# A nanobody against Legionella excisionase

The starting design is a nanobody that meets Legionella excisionase with all three CDR loops and part of its framework.

Target sequence: MTKEQYFSREHPRYIPVPNWDIHYEWPSKSALRNLIFHKKTNGFDKVVVKVGKRVLINEAAFFEWVANQGKGV

Starting nanobody: EVQLVESGGGLVQPGGSLTLSCAASGSISSAPLMAWYRQAPGKKRELVAGIFSSGTAFYADSVKGRFTISRDNAKNSVYLQMNSLRAEDTAVYYCAVAENLNAPLDHWGQGTLVTVSS

Predicted structure:
Amino acid sequence: MTKEQYFSREHPRYIPVPNWDIHYEWPSKSALRNLIFHKKTNGFDKVVVKVGKRVLINEAAFFEWVANQGKGV
Amino acid sequence: EVQLVESGGGLVQPGGSLTLSCAASGSISSAPLMAWYRQAPGKKRELVAGIFSSGTAFYADSVKGRFTISRDNAKNSVYLQMNSLRAEDTAVYYCAVAENLNAPLDHWGQGTLVTVSS
């Protein structure tokens, strides 16, 4: 099976921002921090979760954010 | 500048198969993300599948098990193998590319039409 399942809502994975590049090549950690900085205007407010000082990416929400790219362009 | 050219669309019967291709050209070395989206008449554009330069792929639930995304990094090309096609797969299919690690999905092709009809 060559496919991977990224739209699962049953068991969400949360990835710390510093660890993102262990899992995925894109976006860079710098670009990701920029998306988080502008989260109120780019939809990333639904993607990021803060737990104490830790900033985590909800992996499933990230791919939903990717799925919504290009709308209105 | 990056140019994307899709090909392989056409008319196919339900249950049939089709392979879409997209070639990226111009000032691009290796796209970290290439993806296929589709838009049916009267509907919003939706993600079909994406693939990272590593070969790691992800799919919309509606196409899992039927569609396979692949890429050829040497040719800067991405492919979508569509099997077990259904009427609801009828759409214009778009190739999309992030040109580098810091870029969004800013490059889109003109689209290729897939019609699934008996």
């Amino acid at each position: 099976m060559t496919k991977e399942q990224y739209f699962s809502r049953e068991h969400p994975r949360y990835i710390p921002v510093p660890n993102w590049d262990i899992h995925y090549e894109w976006p860079s950690k710098s670009a990701l921090r920029n998306l988080i900085f502008h989260k109120k205007t780019n939809g990333f407010d639904k993607v990021v979760v803060k737990v104490g000082k830790r900033v985590l990416i909800n992996e499933a929400a990230f791919f939903e954010w990717v799925a919504n790219q290009g709308k209105g362009v | 500048e990056v140019q994307l050219v899709e090909s392989g669309g056409g008319l196919v019967q339900p249950g049939g198969s089709l392979t879409l291709s997209c070639a990226a050209s111009g000032s691009i070395s290796s796209a970290p993300l290439m993806a296929w989206y589709r838009q049916a008449p009267g509907k919003k554009r939706e993600l079909v599948a994406g693939i990272f330069s590593s070969g790691t792929a992800f799919y919309a639930d509606s196409v899992k098990g039927r569609f396979t995304i692949s890429r050829d990094n040497a040719k800067n090309s991405v492919y979508l193998q569509m099997n077990s096609l259904r009427a609801e797969d009828t759409a214009v299919y778009y190739c999309a590319v992030a040109e580098n690690l810091n870029a969004p999905l800013d490059h889109w092709g003109q689209g290729t039409l897939v019609t699934v009809s008996s």

Numbering is sequential along each chain, not by an antibody scheme. CDR1 and CDR3 gather around the target's Trp26 loop, CDR2 spans target Tyr24, Glu25 and Phe63, and the framework leans on the helix bearing target Ala67. All structures and binding changes here are computed, not measured. Each variant is made from the best design so far, the working design, and compared with it.

## The aromatic face and its helices

The first variant combines S54M, Y59D and A98D. Ser54 hydrogen-bonds to target Glu25, Tyr59 grazes target Glu4, and Ala98 rests on target Trp26. Against the starting design, it loses heavily on predicted affinity. No reliable pose emerges, so a penalty for placing charge against the tryptophan is only a guess.

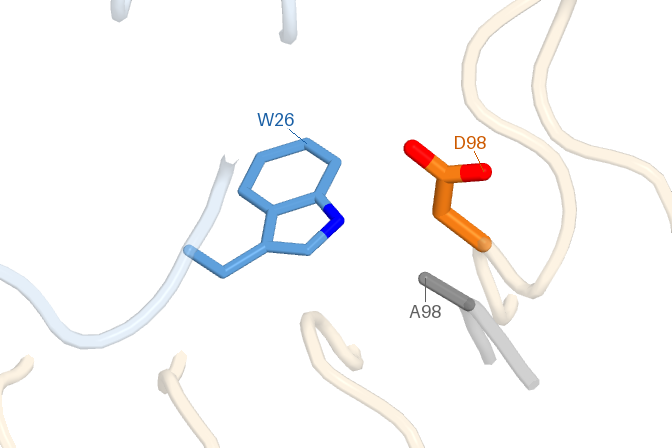
A98D beside target Trp26, with the old side chain gray, the new one orange and the target blue. Here and below, any dashes link polar atoms that lie close in one sampled model; the text goes by what most predictions agree on, which may be fewer bonds.

F58V shrinks a CDR2 side chain lying against target Phe63 and Val66. It behaves as an improved binder in the model and is carried forward. The pose shifts: Val58 meets target Gln5, Phe7 and Tyr24, while binder Lys44 and Glu46 form salt bridges with target Glu64 and Arg9, respectively. The smaller side chain probably lets the nanobody settle better.

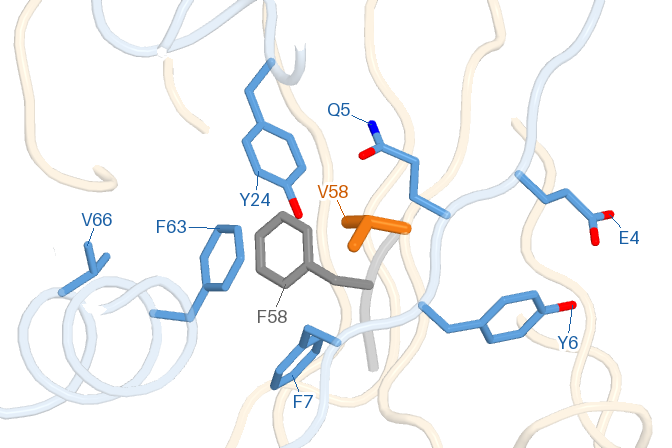
F58V among target Gln5, Phe7, Tyr24, Phe63 and Val66.

P104L replaces a CDR3 proline that touches target Gln69. The variant gains predicted affinity and becomes the working design. Leu104 reaches target Leu35 and Trp65, plausibly burying hydrophobic helix surface that proline misses.

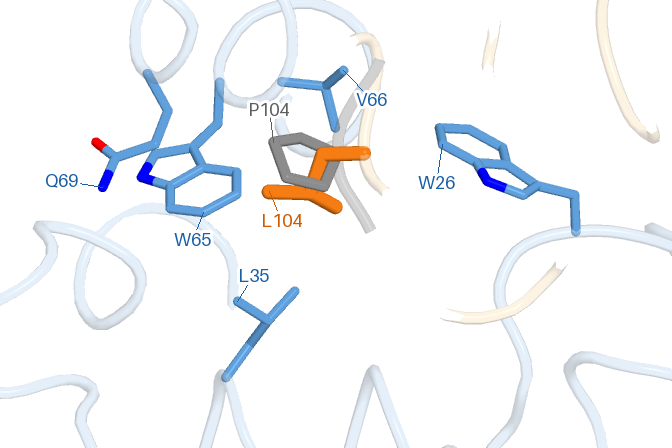
P104L with target Leu35, Trp65 and Gln69.

## The target loop from Tyr24 to Ser28

F52E, L101P and N102D come together. Phe52 covers target Tyr24 through Trp26, Leu101 touches target Trp26 and bonds backbone to backbone with target Ser28, and Asn102 hydrogen-bonds to that serine. Against the working design, the variant loses badly on computed affinity. The serine bonds survive a shifted pose, but Glu52 sits close to target Glu25, so repulsion may contribute.

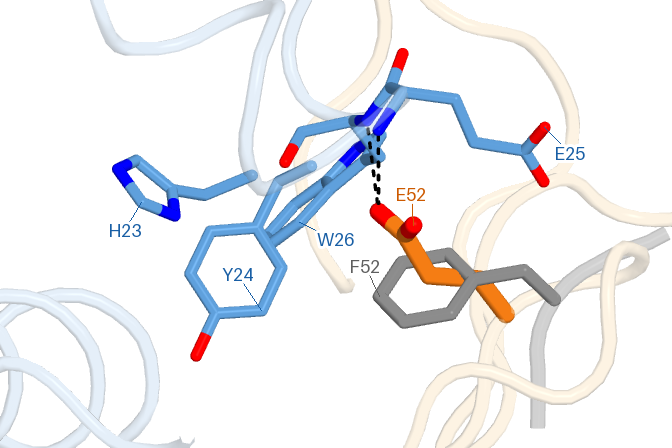
F52E beside target Tyr24, Glu25 and Trp26.

F52L, S54K and N102P alter the same phenylalanine and asparagine, plus the serine bonded to target Glu25. The variant is modelled as a compromised binder. Leu52 keeps its partners and Lys54 lies against the glutamate. Pro102 bonds to target Trp26, but Leu101 and Ala103 lose their backbone bonds to the target loop, suggesting a distorted CDR3.

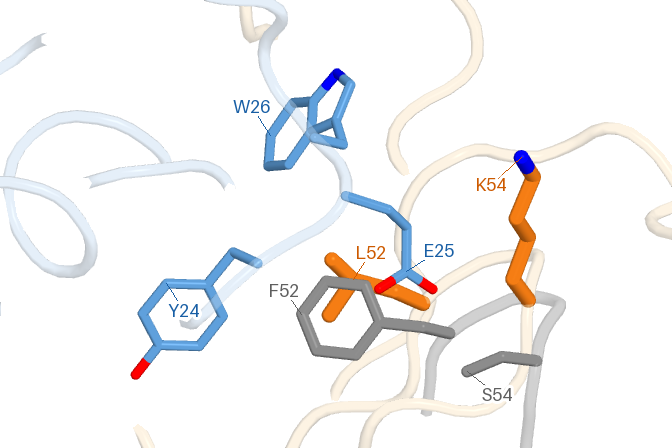
F52L and S54K with target Tyr24, Glu25 and Trp26.

N102D alone puts a charge on the partner of target Ser28. The variant roughly keeps its predicted affinity and is not adopted. Aspartate, similar in shape, preserves the hydrogen bond.

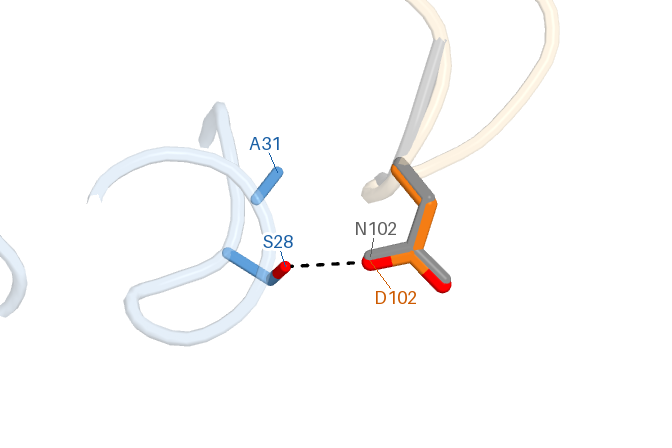
N102D near target Ser28 and Ala31.

S53D changes a serine that only brushes target Glu25. Against the working design, it about ties on expected affinity, and serine stays. Asp53 is equally peripheral, probably too loosely engaged for repulsion to matter.

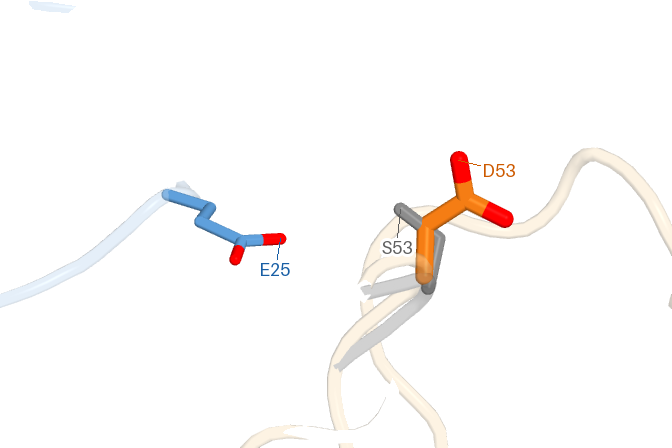
S53D near target Glu25.

P32L, L33W and A103V all border target Trp26, which Pro32 and Leu33 flank and the Ala103 backbone hydrogen-bonds. The variant behaves as a severely compromised binder in the model. Val103 finds target Pro27, Leu35 and Trp65, but Trp33 makes no stable contact and Leu101 loses its bond to target Ser28. The combined bulk may not fit.

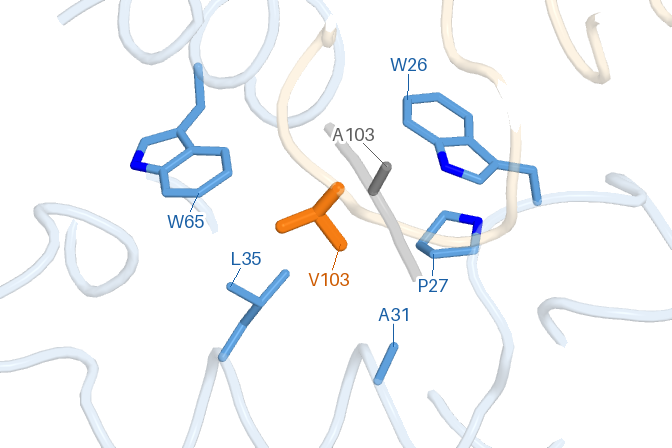
A103V near target Trp26, Pro27, Leu35 and Trp65, with the old binder laid onto the new pose.

## CDR2 and the target's N-terminal strand

Next come F52A, T56R and A57T. Phe52 covers the target loop, Thr56 touches target Lys3, and the Ala57 backbone pairs with target Lys3 and Gln5. The variant gains computed affinity, and all three edits are kept. Ala52 and Arg56 make only glancing contacts, while Thr57 retains the pairing and adds a hydrogen bond to the target Lys3 backbone. That may secure the strand, though no edit can be credited alone.

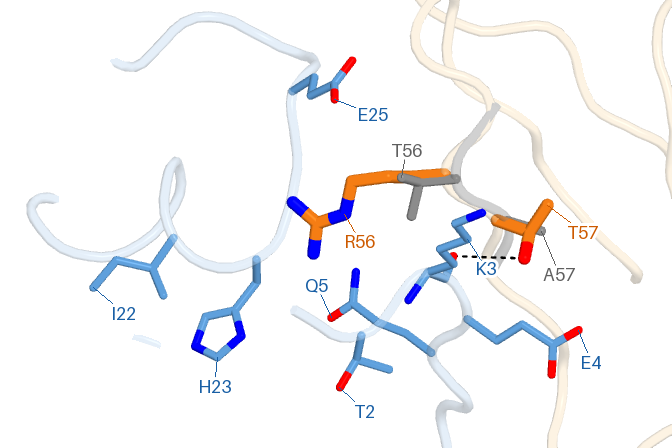
T56R and A57T with target Lys3, Gln5, His23 and Glu25.

L33I, Y59M and N102Y span the CDRs. Leu33 touches target Trp26 and Asn102 bonds to target Ser28; Tyr59 lies on target Glu4 and Tyr6, its backbone paired with target Gln5 and Phe7. Against the working design, the variant loses heavily on predicted affinity. The pose moves, Met59 leaves the strand, and Tyr102 touches the serine without bonding. Either loss could matter.

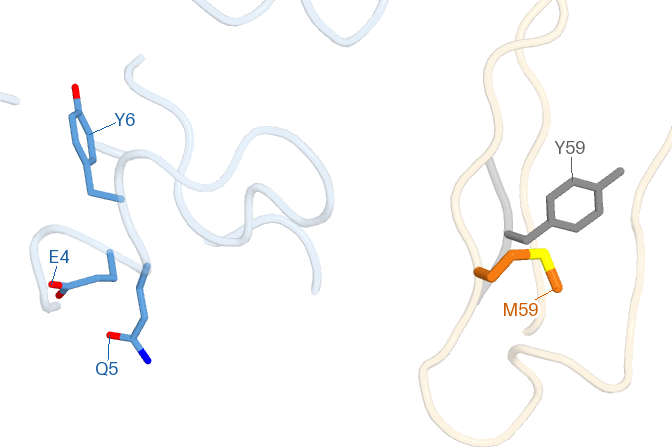
Y59M beside target Glu4, Gln5 and Tyr6.

## The CDR3 contacts

N102V puts a nonpolar side chain where asparagine bonds to target Ser28. The variant is modelled as a much poorer binder. Val102 merely skims target Ala31 and the pose shifts. Since aspartate is tolerated, the hydrogen bond seems to be what counts.

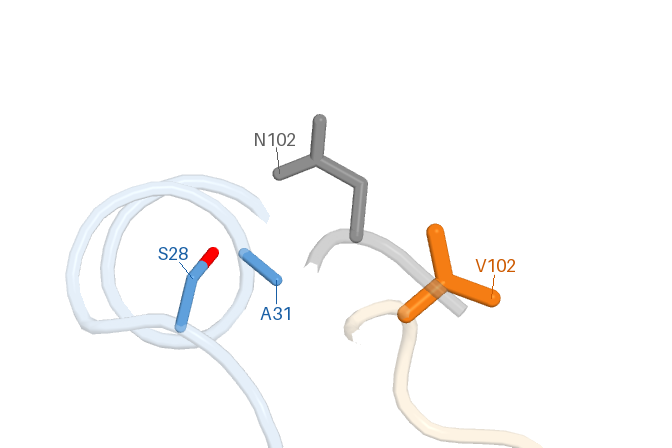
N102V near target Ser28 and Ala31.

L105W enlarges a leucine nestled against target Trp26 and Val66. Predicted affinity falls steeply. Tryptophan may simply be too large, but there is no trustworthy pose to confirm it.

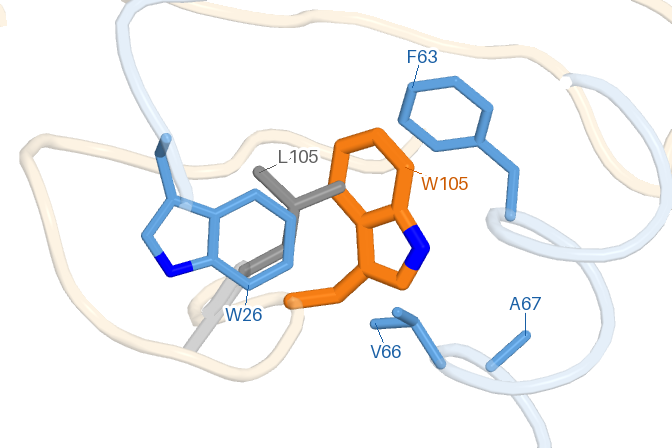
L105W among target Trp26, Phe63, Val66 and Ala67.

## CDR2 and the hydrophobic surfaces

R56Y replaces an arginine hovering near the target's N-terminus and its Ile22, His23 and Glu25. Against the working design, it loses by a wide margin on computed affinity. Tyr56 bonds to target Arg13 and lies against target His23 and Tyr24, but the pose shifts and framework contacts with target Phe7 and Asn68 are lost. Local gains apparently cost the wider fit.

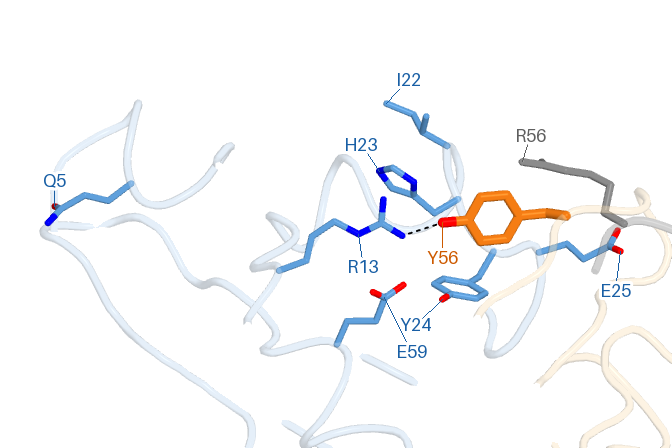
R56Y with target Arg13, His23 and Tyr24.

S53R brings a positive charge to the serine position bordering target Glu25. The variant behaves as a roughly equivalent binder in the model and is not kept. Arg53 forms no salt bridge, and this position appears indifferent to either charge.

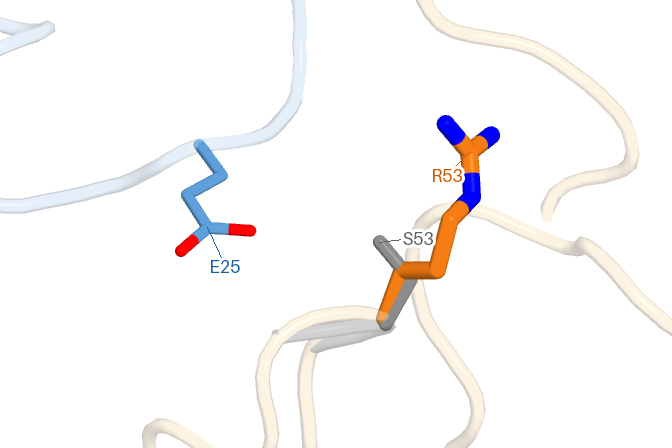
S53R near target Glu25.

L33I, S53G and L104M alter a contact with target Trp26, that peripheral serine, and the leucine against target Leu35, Trp65 and Val66. The variant loses much of its predicted affinity. Met104 touches target Trp26 and Trp65 but gives up the leucine's other partners, and framework contacts loosen. Poorer packing there is plausible, though the other edits may share the blame.

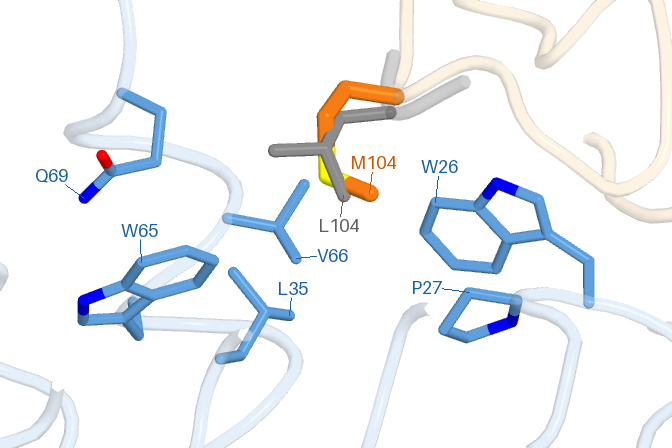
L104M among target Trp26, Leu35, Trp65 and Val66.

V58F restores the original ring where valine meets target Gln5, Phe7 and Tyr24. Against the working design, it loses on expected affinity. Phe58 touches target Tyr24 and Phe63 but not the strand, supporting the idea that a compact residue seats that strand better.

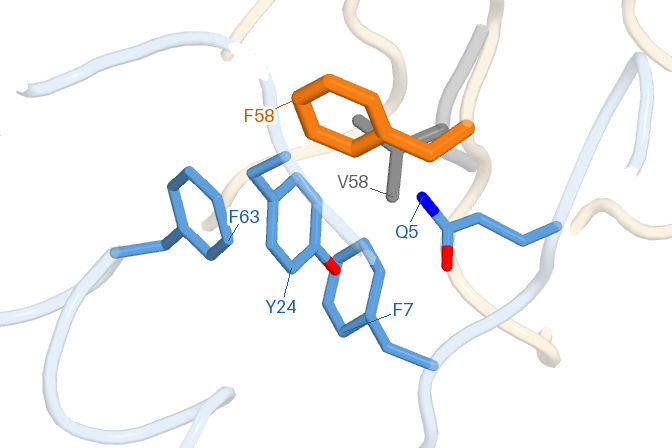
V58F with target Gln5, Phe7, Tyr24 and Phe63.

## Around target Trp26 and Tyr24

P32L, now alone, replaces the CDR1 proline against target Trp26. The variant is predicted to be a greatly weakened binder. Leu32 touches target Glu25 as well, but the pose shifts and Thr57 loses its backbone pairing with target Lys3. Proline's compact, rigid ring may help set the binding angle.

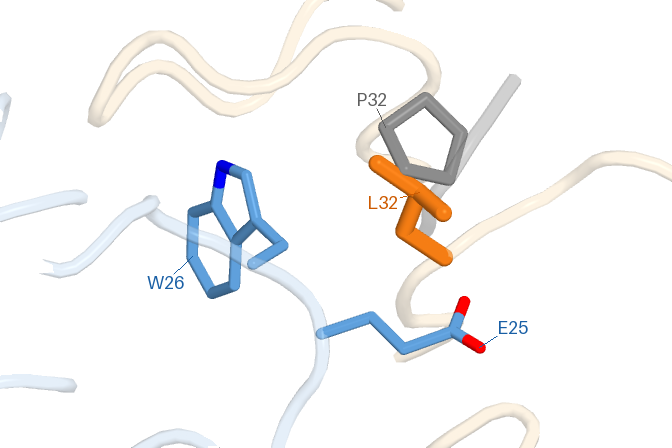
P32L beside target Glu25 and Trp26.

L33I, N100T and L101V introduce beta-branched side chains. Leu33 rests on target Trp26, Asn100 grazes it, and the Leu101 backbone bonds to target Ser28. Computed affinity drops sharply. Those contacts all persist, so they do not explain the result, although the shifted pose sheds framework contacts with target Phe63 and Asn68.

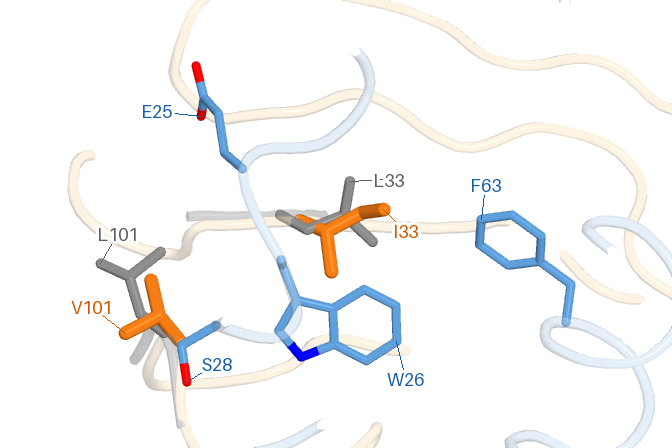
L101V and L33I with target Trp26, Ser28 and Phe63.

R56T, V58K and N102D change the loosely placed arginine, the valine against target Gln5, Phe7 and Tyr24, and the partner of target Ser28. Against the working design, the variant loses heavily on predicted affinity. Lys58 approaches target Arg13, and Thr57 unpairs from the strand. N102D was neutral earlier, so suspicion falls on repulsion at Lys58, with R56T not excluded.

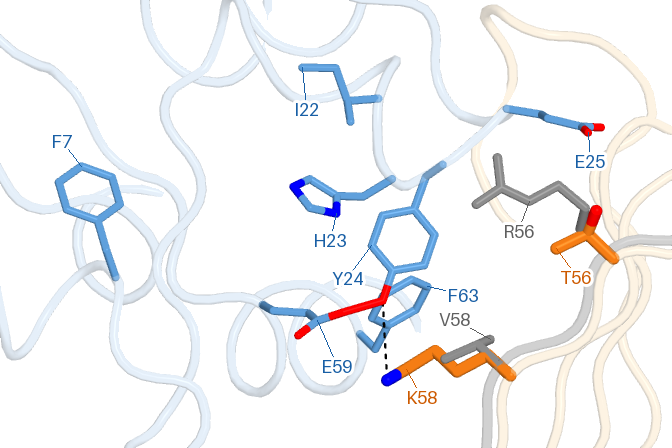
V58K and R56T near target Phe7, Tyr24 and Glu25.

## The whole interface

The best design carries F52A, T56R, A57T, F58V and P104L. It has a confidently modelled interface and is predicted to bind far better than the start.

Final nanobody: EVQLVESGGGLVQPGGSLTLSCAASGSISSAPLMAWYRQAPGKKRELVAGIASSGRTVYADSVKGRFTISRDNAKNSVYLQMNSLRAEDTAVYYCAVAENLNALLDHWGQGTLVTVSS

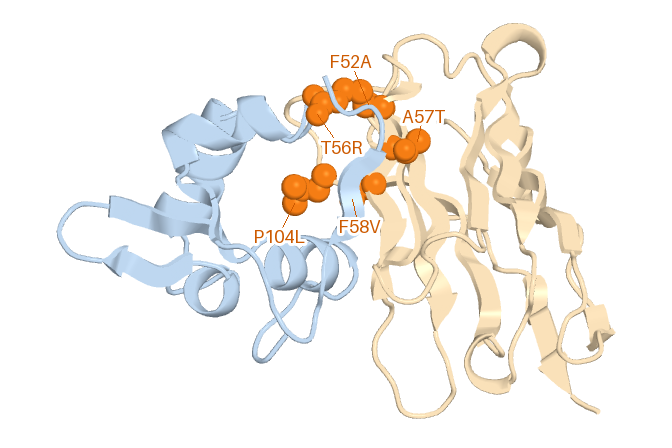
The final complex, with the target pale blue, the binder pale orange and side chains that differ from the start as orange spheres.

The predictions favor a binder that holds the target's strand, loop and helices together. Along the strand, they favor backbone pairing through binder Thr57, Tyr59 and Asp61, with a small hydrophobic side chain at 58. Around target Trp26, they favor modest nonpolar residues: binder Pro32, Leu33, Ala98 and Leu105. The loop also takes backbone bonds from binder Leu101 and Ala103, and its Ser28 wants a hydrogen-bonding asparagine or aspartate at binder position 102. On the helices, binder Leu104 covers target Leu35, Trp65 and Val66, while framework Tyr37, Lys44 and Arg45 hold the stretch from target Phe63 to Asn68.

Binder position 53 tolerates either charge, and 52 need not be aromatic. The predictions argue against extra bulk around target Trp26, tyrosine at 56 and, less certainly, like charges beside target Glu25 or Arg13. Above all, they disfavor a new local contact that comes at the price of the strand pairing or the framework's hold.